# Mutating a minibinder against a polymerase beta nucleotidyltransferase domain

Our target is a polymerase beta nucleotidyltransferase domain-containing protein from the TACK group.

Target sequence: MLKYSTGENPVARKIMLNNVLPRLRALFNEMKGVKVEILFGSIARDGASSHDVDIALLGEENLLYLGYVVSKVAEALGISEDQVDVVSMNQCNPILLSRILGEGVLIKGVNP

Starting minibinder: MPRRRRRREIIDIGPEESLPEAIAIALVDRAWRYRELGVPVDVDIDGDVVEFRAGDETVIVRRRR

In silico complex, binder last:
């Protein structure tokens, strides 16, 4: 599947980072107790994904259920919950943490 | 042209502070900014020590004794 616009991509359902980021930022600004949200995976690496949206969370209050976040993200983006993966950074092994850090795009988080 | 000054930063965290939280707060935005500029980002995590390298910058996050 190809991801370019003017060439008339026959699959117009690709998930674009620039479209997704403002919607996710608005969603997560309303969620208390989650301090950091990071996109990773192909949407972060390539600026687009044909299927999955991968999100890493950090919230020390531990009040958010990952399934709830999956549901709200899918609703905000207009995609299936099967396309959304959410992980807690506190439960990631070092390999996944390194990947999140090396390729992640910040949705909401910290100042400079 | 890449930037400018070489710098090394050490971020010590206390025994009760979360290493994943310190990583996210200190490094994720920097990594993203470098990648936007086309600068490779290299991250190495070994136990409680994280080394981030990009451009002229090295950041080490580690647990303080």

Every structure and outcome we discuss is a computed prediction, with no binding measurement behind it.

## Ile45→Val

We begin on the binder's second strand, where Ile45 rests against Leu97 and Ser98 of a target helix, and we shorten it to valine. Predicted affinity is about the same, and the starting design remains the parent, our best design so far. The candidate's placement on the target is uncertain, so we can't say what valine touches.

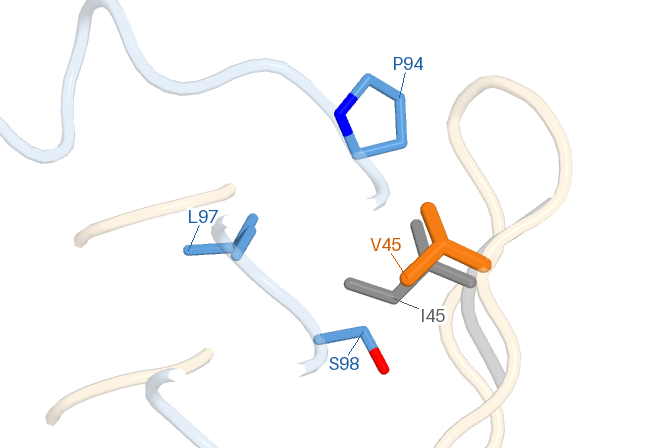
Ile45→Val beside Pro94, Leu97 and Ser98, with the old side chain in gray, the new one in orange and target residues in blue. Dashes in these pictures mark polar contacts in a single prediction; the discussion ignores those that don't recur across predictions.

## Trp32→Asp

Now to the binder's first helix, where Trp32 lies against the target's Val105. With aspartate here, the candidate ranks higher and becomes the parent. Asp32 touches the target's Leu106 and hydrogen-bonds to its backbone, while binder Arg35 gains contact with target Gly104 and a bond to the backbone of Leu101. A small polar group plausibly suits this exposed stretch of backbone better than a bulky ring.

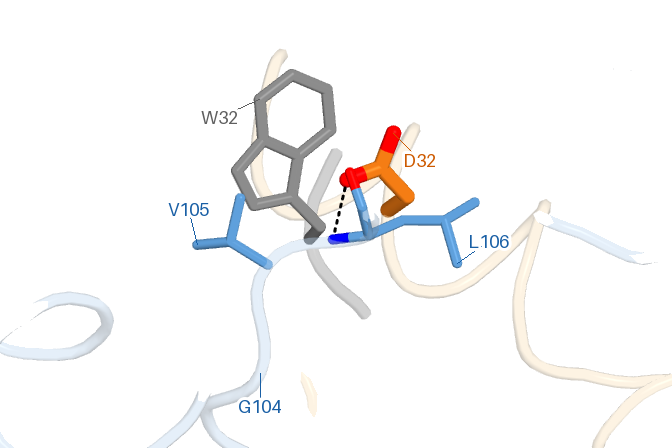
Trp32→Asp with the target's Gly104, Val105 and Leu106.

## Val28→Phe

One helical turn back, binder Val28 sits against the target's Ile38 and Leu106. Phenylalanine here brings a predicted loss, so we keep the parent. No reliable arrangement of the complex emerges. The neighbors are hydrophobic, but there may be too little room for a ring.

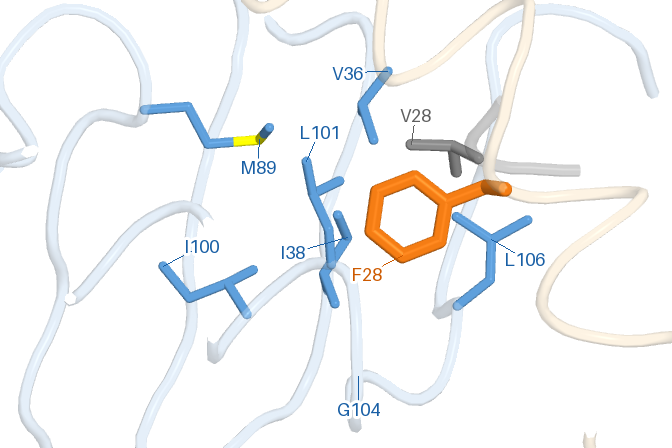
Val28→Phe among target residues including Val36, Ile38, Leu101 and Leu106.

## Glu21→Asp and Asp32→Val

This candidate carries two mutations in the first helix. Glu21 forms a salt bridge with the target's Lys35 and touches Leu58, while Asp32 bonds to the backbone of target Leu106. The pair is predicted to diminish binding, and the binder's position becomes uncertain. Aspartate may be too short to reach Lys35, and valine's side chain cannot hydrogen-bond. Either could be responsible.

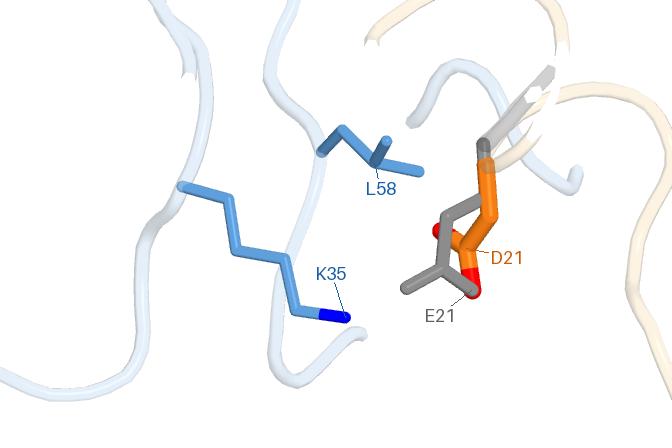
Glu21→Asp with the target's Lys35 and Leu58.

## Asp32→Asn

What about keeping the shape of Asp32, the binder's link to the target's Leu106 backbone, and removing its charge? Asparagine ranks about level, and the parent stays. Asn32 still touches Leu106 but lacks the hydrogen bond, and binder Arg35 loses contact with target Gly104. So neither the charge nor that bond seems essential, and being small and polar may be enough.

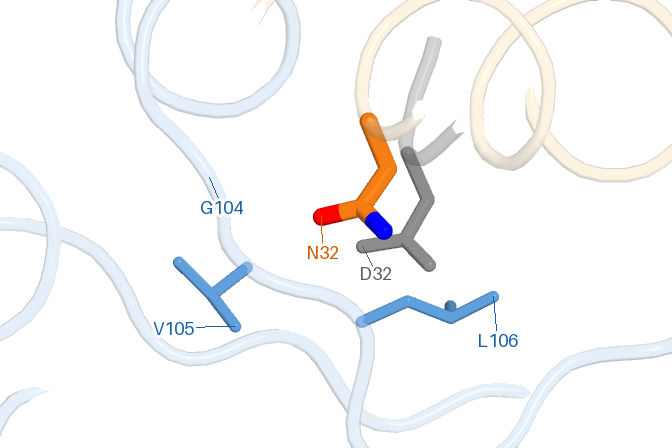
Asp32→Asn beside Gly104, Val105 and Leu106 of the target.

## Arg35→Tyr and Ile45→Met

Binder Arg35 hydrogen-bonds to the backbones of target Leu101, Gly102 and Gly104. Binder Ile45 touches Pro94, Leu97 and Ser98, with a backbone bond to the last. With tyrosine and methionine in their places, predicted affinity is far lower, and no binding mode can be trusted. Tyrosine cannot donate several hydrogen bonds as arginine does, and methionine is more flexible than isoleucine, but we can't divide the blame.

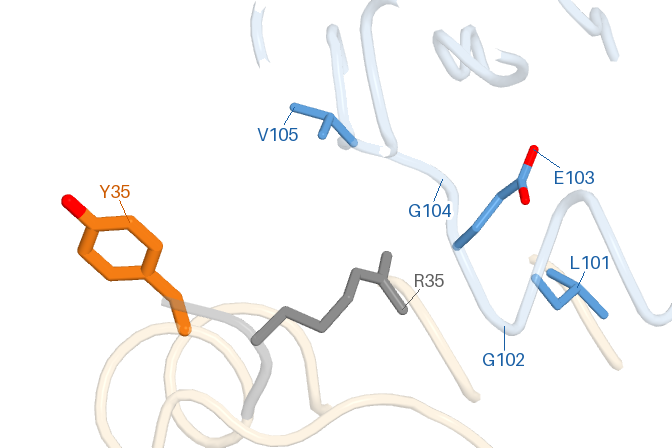
Arg35→Tyr, laid onto the parent's pose, beside target residues Leu101 through Val105.

## Ala24→Val

Ala24, in the binder's first helix, only grazes the target's Val36, Leu58 and Val110. Changing it to valine gives a large predicted gain, and we have a new parent. Val24 nestles against Val36, Leu58 and Met89, probably filling hydrophobic space that alanine leaves empty. Binder Ile25 also gains contact with target Leu58, and Asp29 bonds to the backbone of target Val110, though Val28 lets go of Leu106.

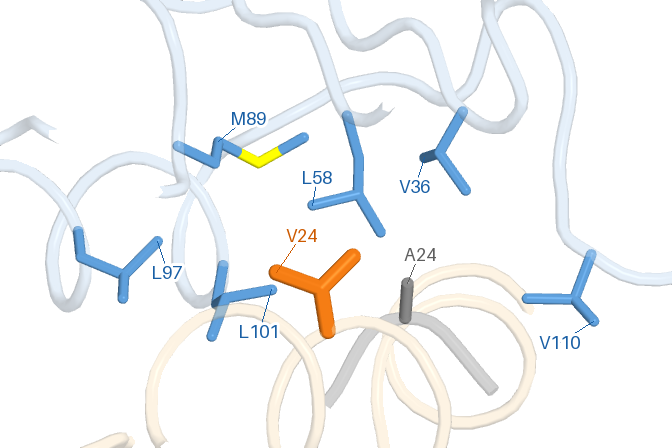
Ala24→Val among target residues including Val36, Leu58, Met89 and Val110.

## Arg3→Ser and Val28→Ala

Here we mutate binder Arg3, a loop residue with no lasting target contact, together with Val28, which now meets the target's Val36, Ile38 and Leu101. The result is expected to be a stronger binder, and both mutations go forward in the new parent.

Ser3 makes no steady contact either. Ala28 just brushes the hydrophobic patch, while binder Ile25 gains contact with target Val110. Perhaps a smaller residue lets the helix settle, which would fit the earlier loss with phenylalanine. Still, neither mutation is tested alone, so the credit belongs to the pair.

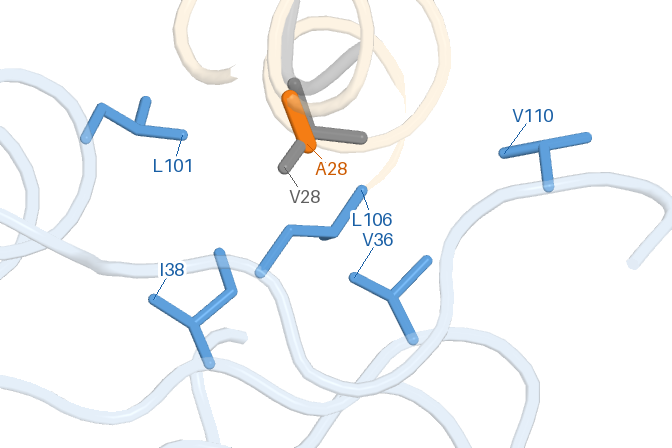
Val28→Ala with the target's Val36, Ile38, Leu101, Leu106 and Val110.

## Ala31→Leu

Ala31 of the binder's first helix makes only glancing contact with the target's Leu101. Leucine in its place ranks far lower, and the parent stands. Leu31 merely skims Ile38, Leu101 and Gly104. Binder Ala28 gains contact with target Val36, and Arg35 bonds to the backbone of target Ala44, but Ile23 leaves Leu97 and Asp32 loses its bond to Leu106. The added bulk seems to displace the helix without finding a pocket.

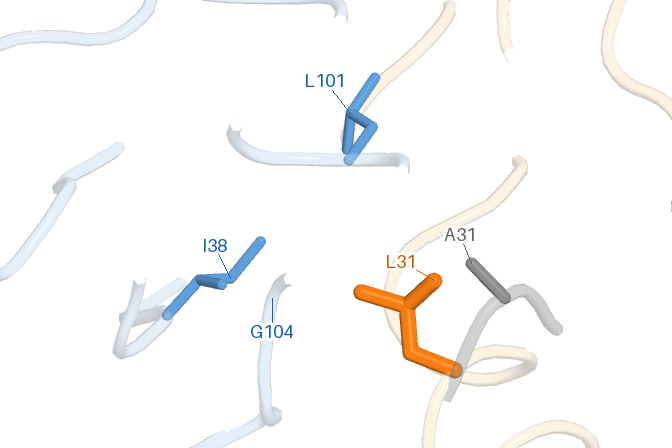
Ala31→Leu near Ile38, Leu101 and Gly104 of the target.

## Ala31→Leu and Asp44→Arg

The same leucine now comes with a charge reversal at binder Asp44, a second-strand residue that lightly touches the target's Ser98. Again the predicted loss is large. Arg44 finds no steady partner, and the contacts elsewhere shift just as they do with Leu31 alone. The leucine is probably enough to account for this result.

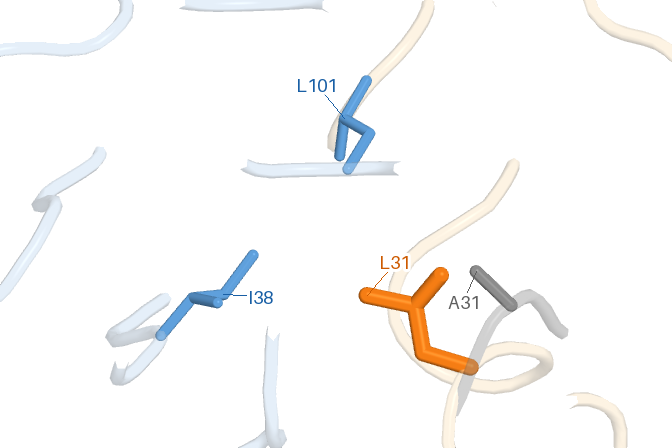
Ala31→Leu with the target's Ile38 and Leu101.

## Ile45→Val in the current parent

We return to our opening mutation, with binder Ile45 now spanning the target's Pro94, Leu97 and Ser98. This time predicted affinity is far lower. Val45 retains only Pro94, and binder Ile23 loses target Leu101. Notice that the same mutation makes little difference in the starting design. Isoleucine's extra carbon may matter only once the rest of the interface fits more closely.

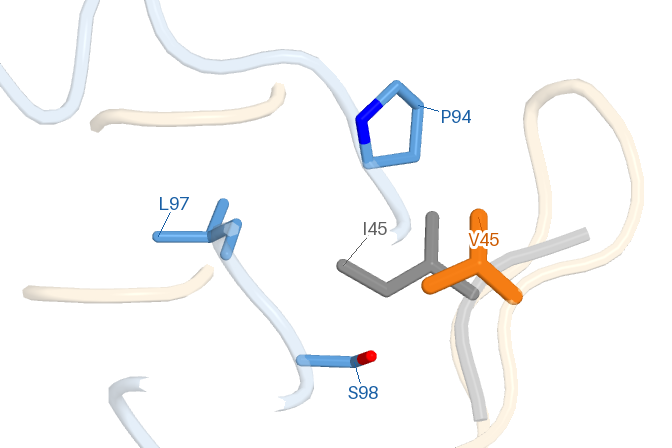
Ile45→Val facing the target's Pro94, Leu97 and Ser98.

## Val43→Phe and Ile45→Phe

Next we enlarge both Ile45 and its strand neighbor Val43, which contacts the target's Ser98 and Leu101. This candidate is expected to be a weaker binder. Phe45 keeps Pro94, Leu97 and Ser98, but Phe43 holds only Leu101, and binder Ile23 loses both Leu97 and Leu101. Together, the rings may prop the binder's helix away from the target's.

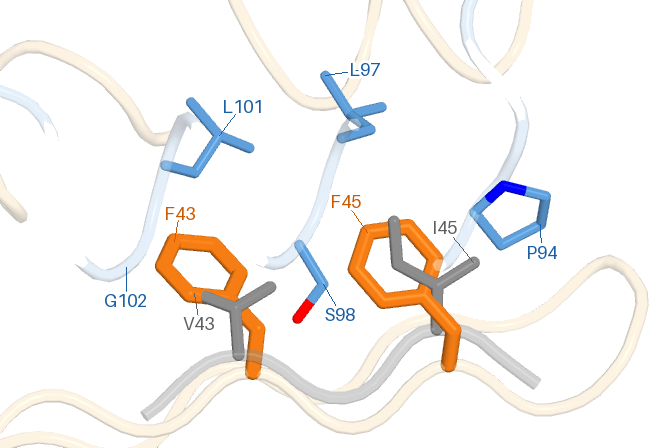
Val43→Phe and Ile45→Phe with the target's Pro94, Leu97, Ser98, Leu101 and Gly102.

## Asp29→Ser

Back on the first helix, Asp29 touches Gly109 in a target loop and hydrogen-bonds to the backbone of Val110. Serine is predicted to diminish binding sharply. Ser29 meets target Pro112 instead. Binder Glu21 and Ile25 gain contact with target Val36, but Glu21's salt bridge to Lys35 gives way to simple contact, and Ile23 loses Leu97 and Leu101. Aspartate's bond to the loop likely helps hold the whole helix in position.

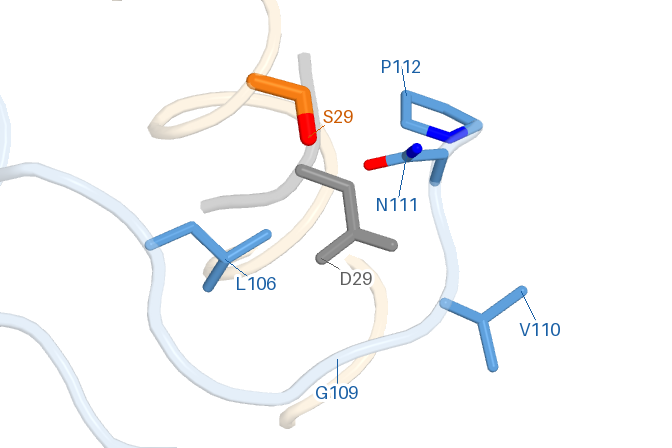
Asp29→Ser with target residues including Gly109, Val110 and Pro112.

## Asp32→Leu

Binder Asp32 both touches the target's Leu106 and bonds to its backbone. We try leucine, similar in shape but nonpolar. It ranks far below the parent, with no dependable placement on the target. Since asparagine is tolerated without that bond, the likelier problem is a hydrophobic group pressed against polar backbone.

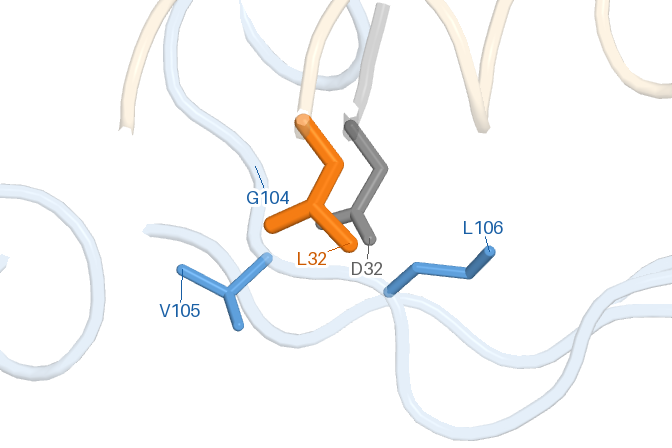
Asp32→Leu next to the target's Gly104, Val105 and Leu106.

## Ile23→Val and Ile45→Val

Two binder isoleucines share the target helix: Ile23 leans on Leu97 and Leu101, and Ile45 on Pro94, Leu97 and Ser98. Trimming both to valine brings a predicted loss. Val23 scarcely reaches its leucines, Val45 keeps only Pro94, and binder Ile25 and Val43 lose Val110 and Leu101, respectively. Shorter side chains probably loosen the fit, although the contacts don't explain why the pair fares less badly than Val45 alone.

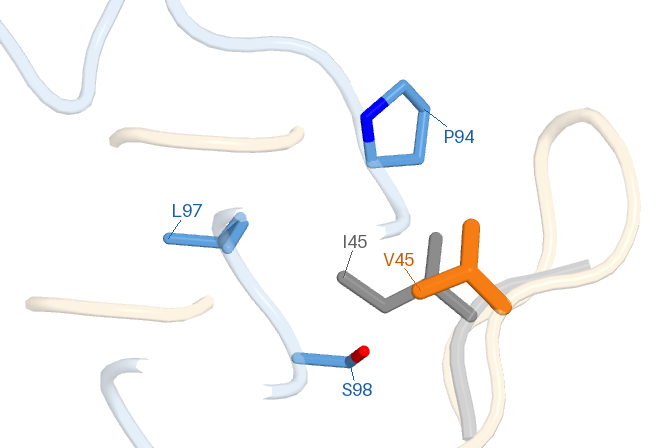
Ile45→Val with Pro94, Leu97 and Ser98 of the target helix.

## Asp44→Arg and Ile45→Val

Now we change adjacent strand residues, Asp44 at the fringe of the target's Ser98 and Ile45 against Pro94, Leu97 and Ser98. The candidate is expected to be a much weaker binder. Arg44 has no lasting contact, Val45 loses Leu97, and binder Ile23 loses Leu101. This resembles Val45 alone, so arginine offers no apparent rescue.

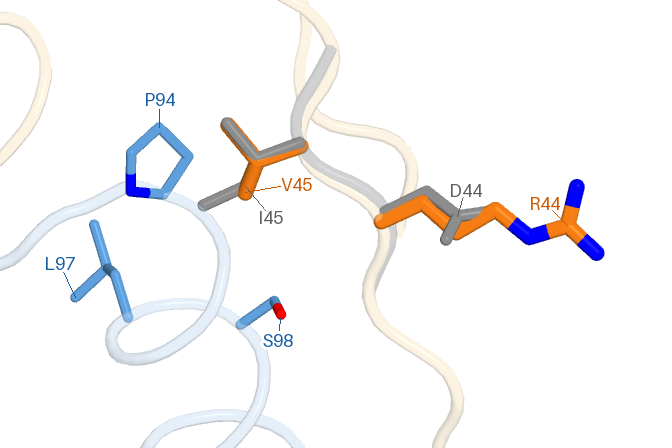
Asp44→Arg and Ile45→Val near the target's Pro94, Leu97 and Ser98.

## Arg64→Leu

Arg64 lies in the binder's tail and has no steady contact with the target. With leucine there, predicted affinity is essentially unchanged, and we keep the parent. Leu64 makes no steady contact either, which probably explains the indifference.

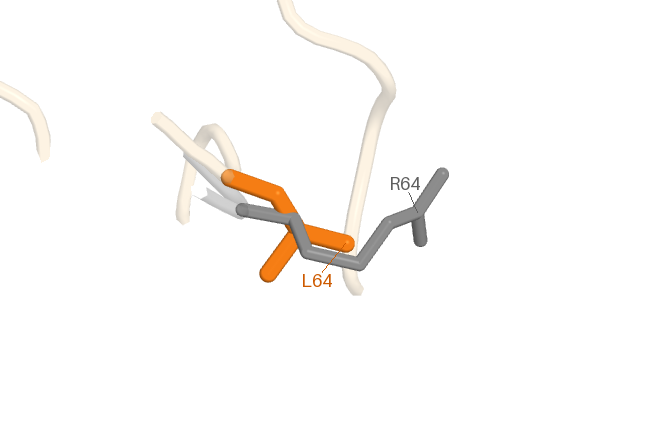
Arg64→Leu, with no target residue close enough to be drawn.

## Val24→Trp and Ile45→Glu

Binder Val24 sits among the target's Val36, Leu58 and Met89, and Ile45 covers Pro94, Leu97 and Ser98. Tryptophan and glutamate in these positions give a large predicted loss, and the complex has no well-defined arrangement. Tryptophan may overfill its pocket, while glutamate puts a charge on a mostly nonpolar surface. We can't separate the two effects.

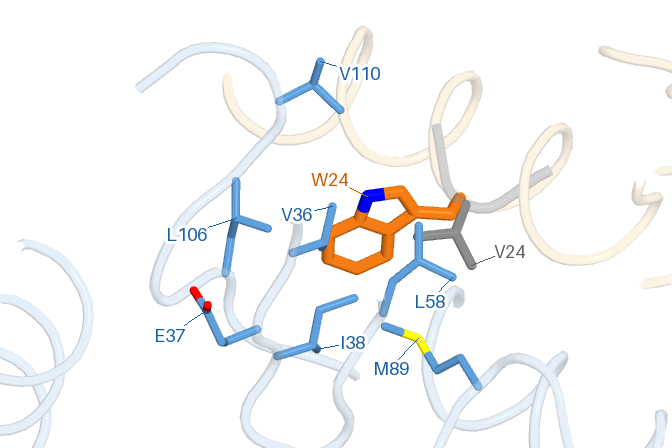
Val24→Trp, laid onto the parent's pose, among target residues including Val36, Leu58 and Met89.

## What this target wants

Our best design carries Arg3→Ser, Ala24→Val, Val28→Ala and Trp32→Asp. It ranks far higher than the start, and its interface is predicted with confidence.

Final sequence: MPSRRRRREIIDIGPEESLPEAIVIALADRADRYRELGVPVDVDIDGDVVEFRAGDETVIVRRRR

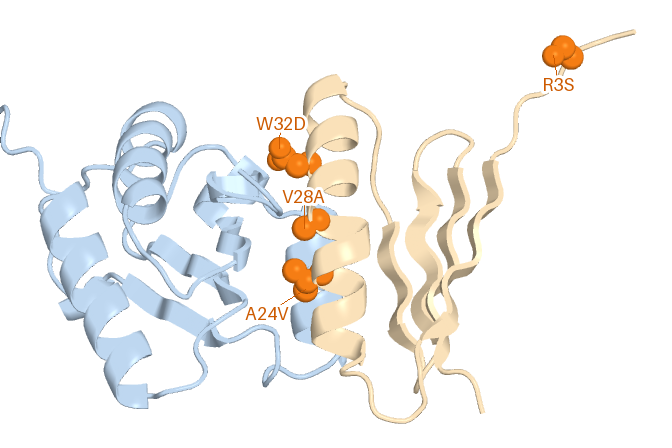
The final complex, with the target in pale blue, the binder in pale orange and the side chains that differ from the start as orange spheres.

The predictions favor a core of medium-sized, branched hydrophobic side chains. Binder Val24 fills the space by target Val36, Leu58 and Met89, with Ile25 alongside on Leu58 and Val110. Binder Ile23, Val43 and Ile45 together cover the target's Pro94, Leu97, Ser98 and Leu101. Positions 28 and 31 appear to need small residues, although Ala28 is tested only together with Ser3.

Around that core, the predictions favor polar groups facing the target's backbone: aspartate at binder position 29 for Val110, and aspartate or asparagine at 32 beside Leu106. The design also retains Arg35's bond to the target's Gly104 backbone, Glu21's salt bridge to Lys35 and Ser18's bond to Asn90, though none is tested in isolation.

What should we avoid? The predictions argue against bulk at binder positions 28 and 31, hydrophobic residues at 32, serine at 29, paired aromatic rings at 43 and 45, and shortening Ile45 once the surrounding interface is in place.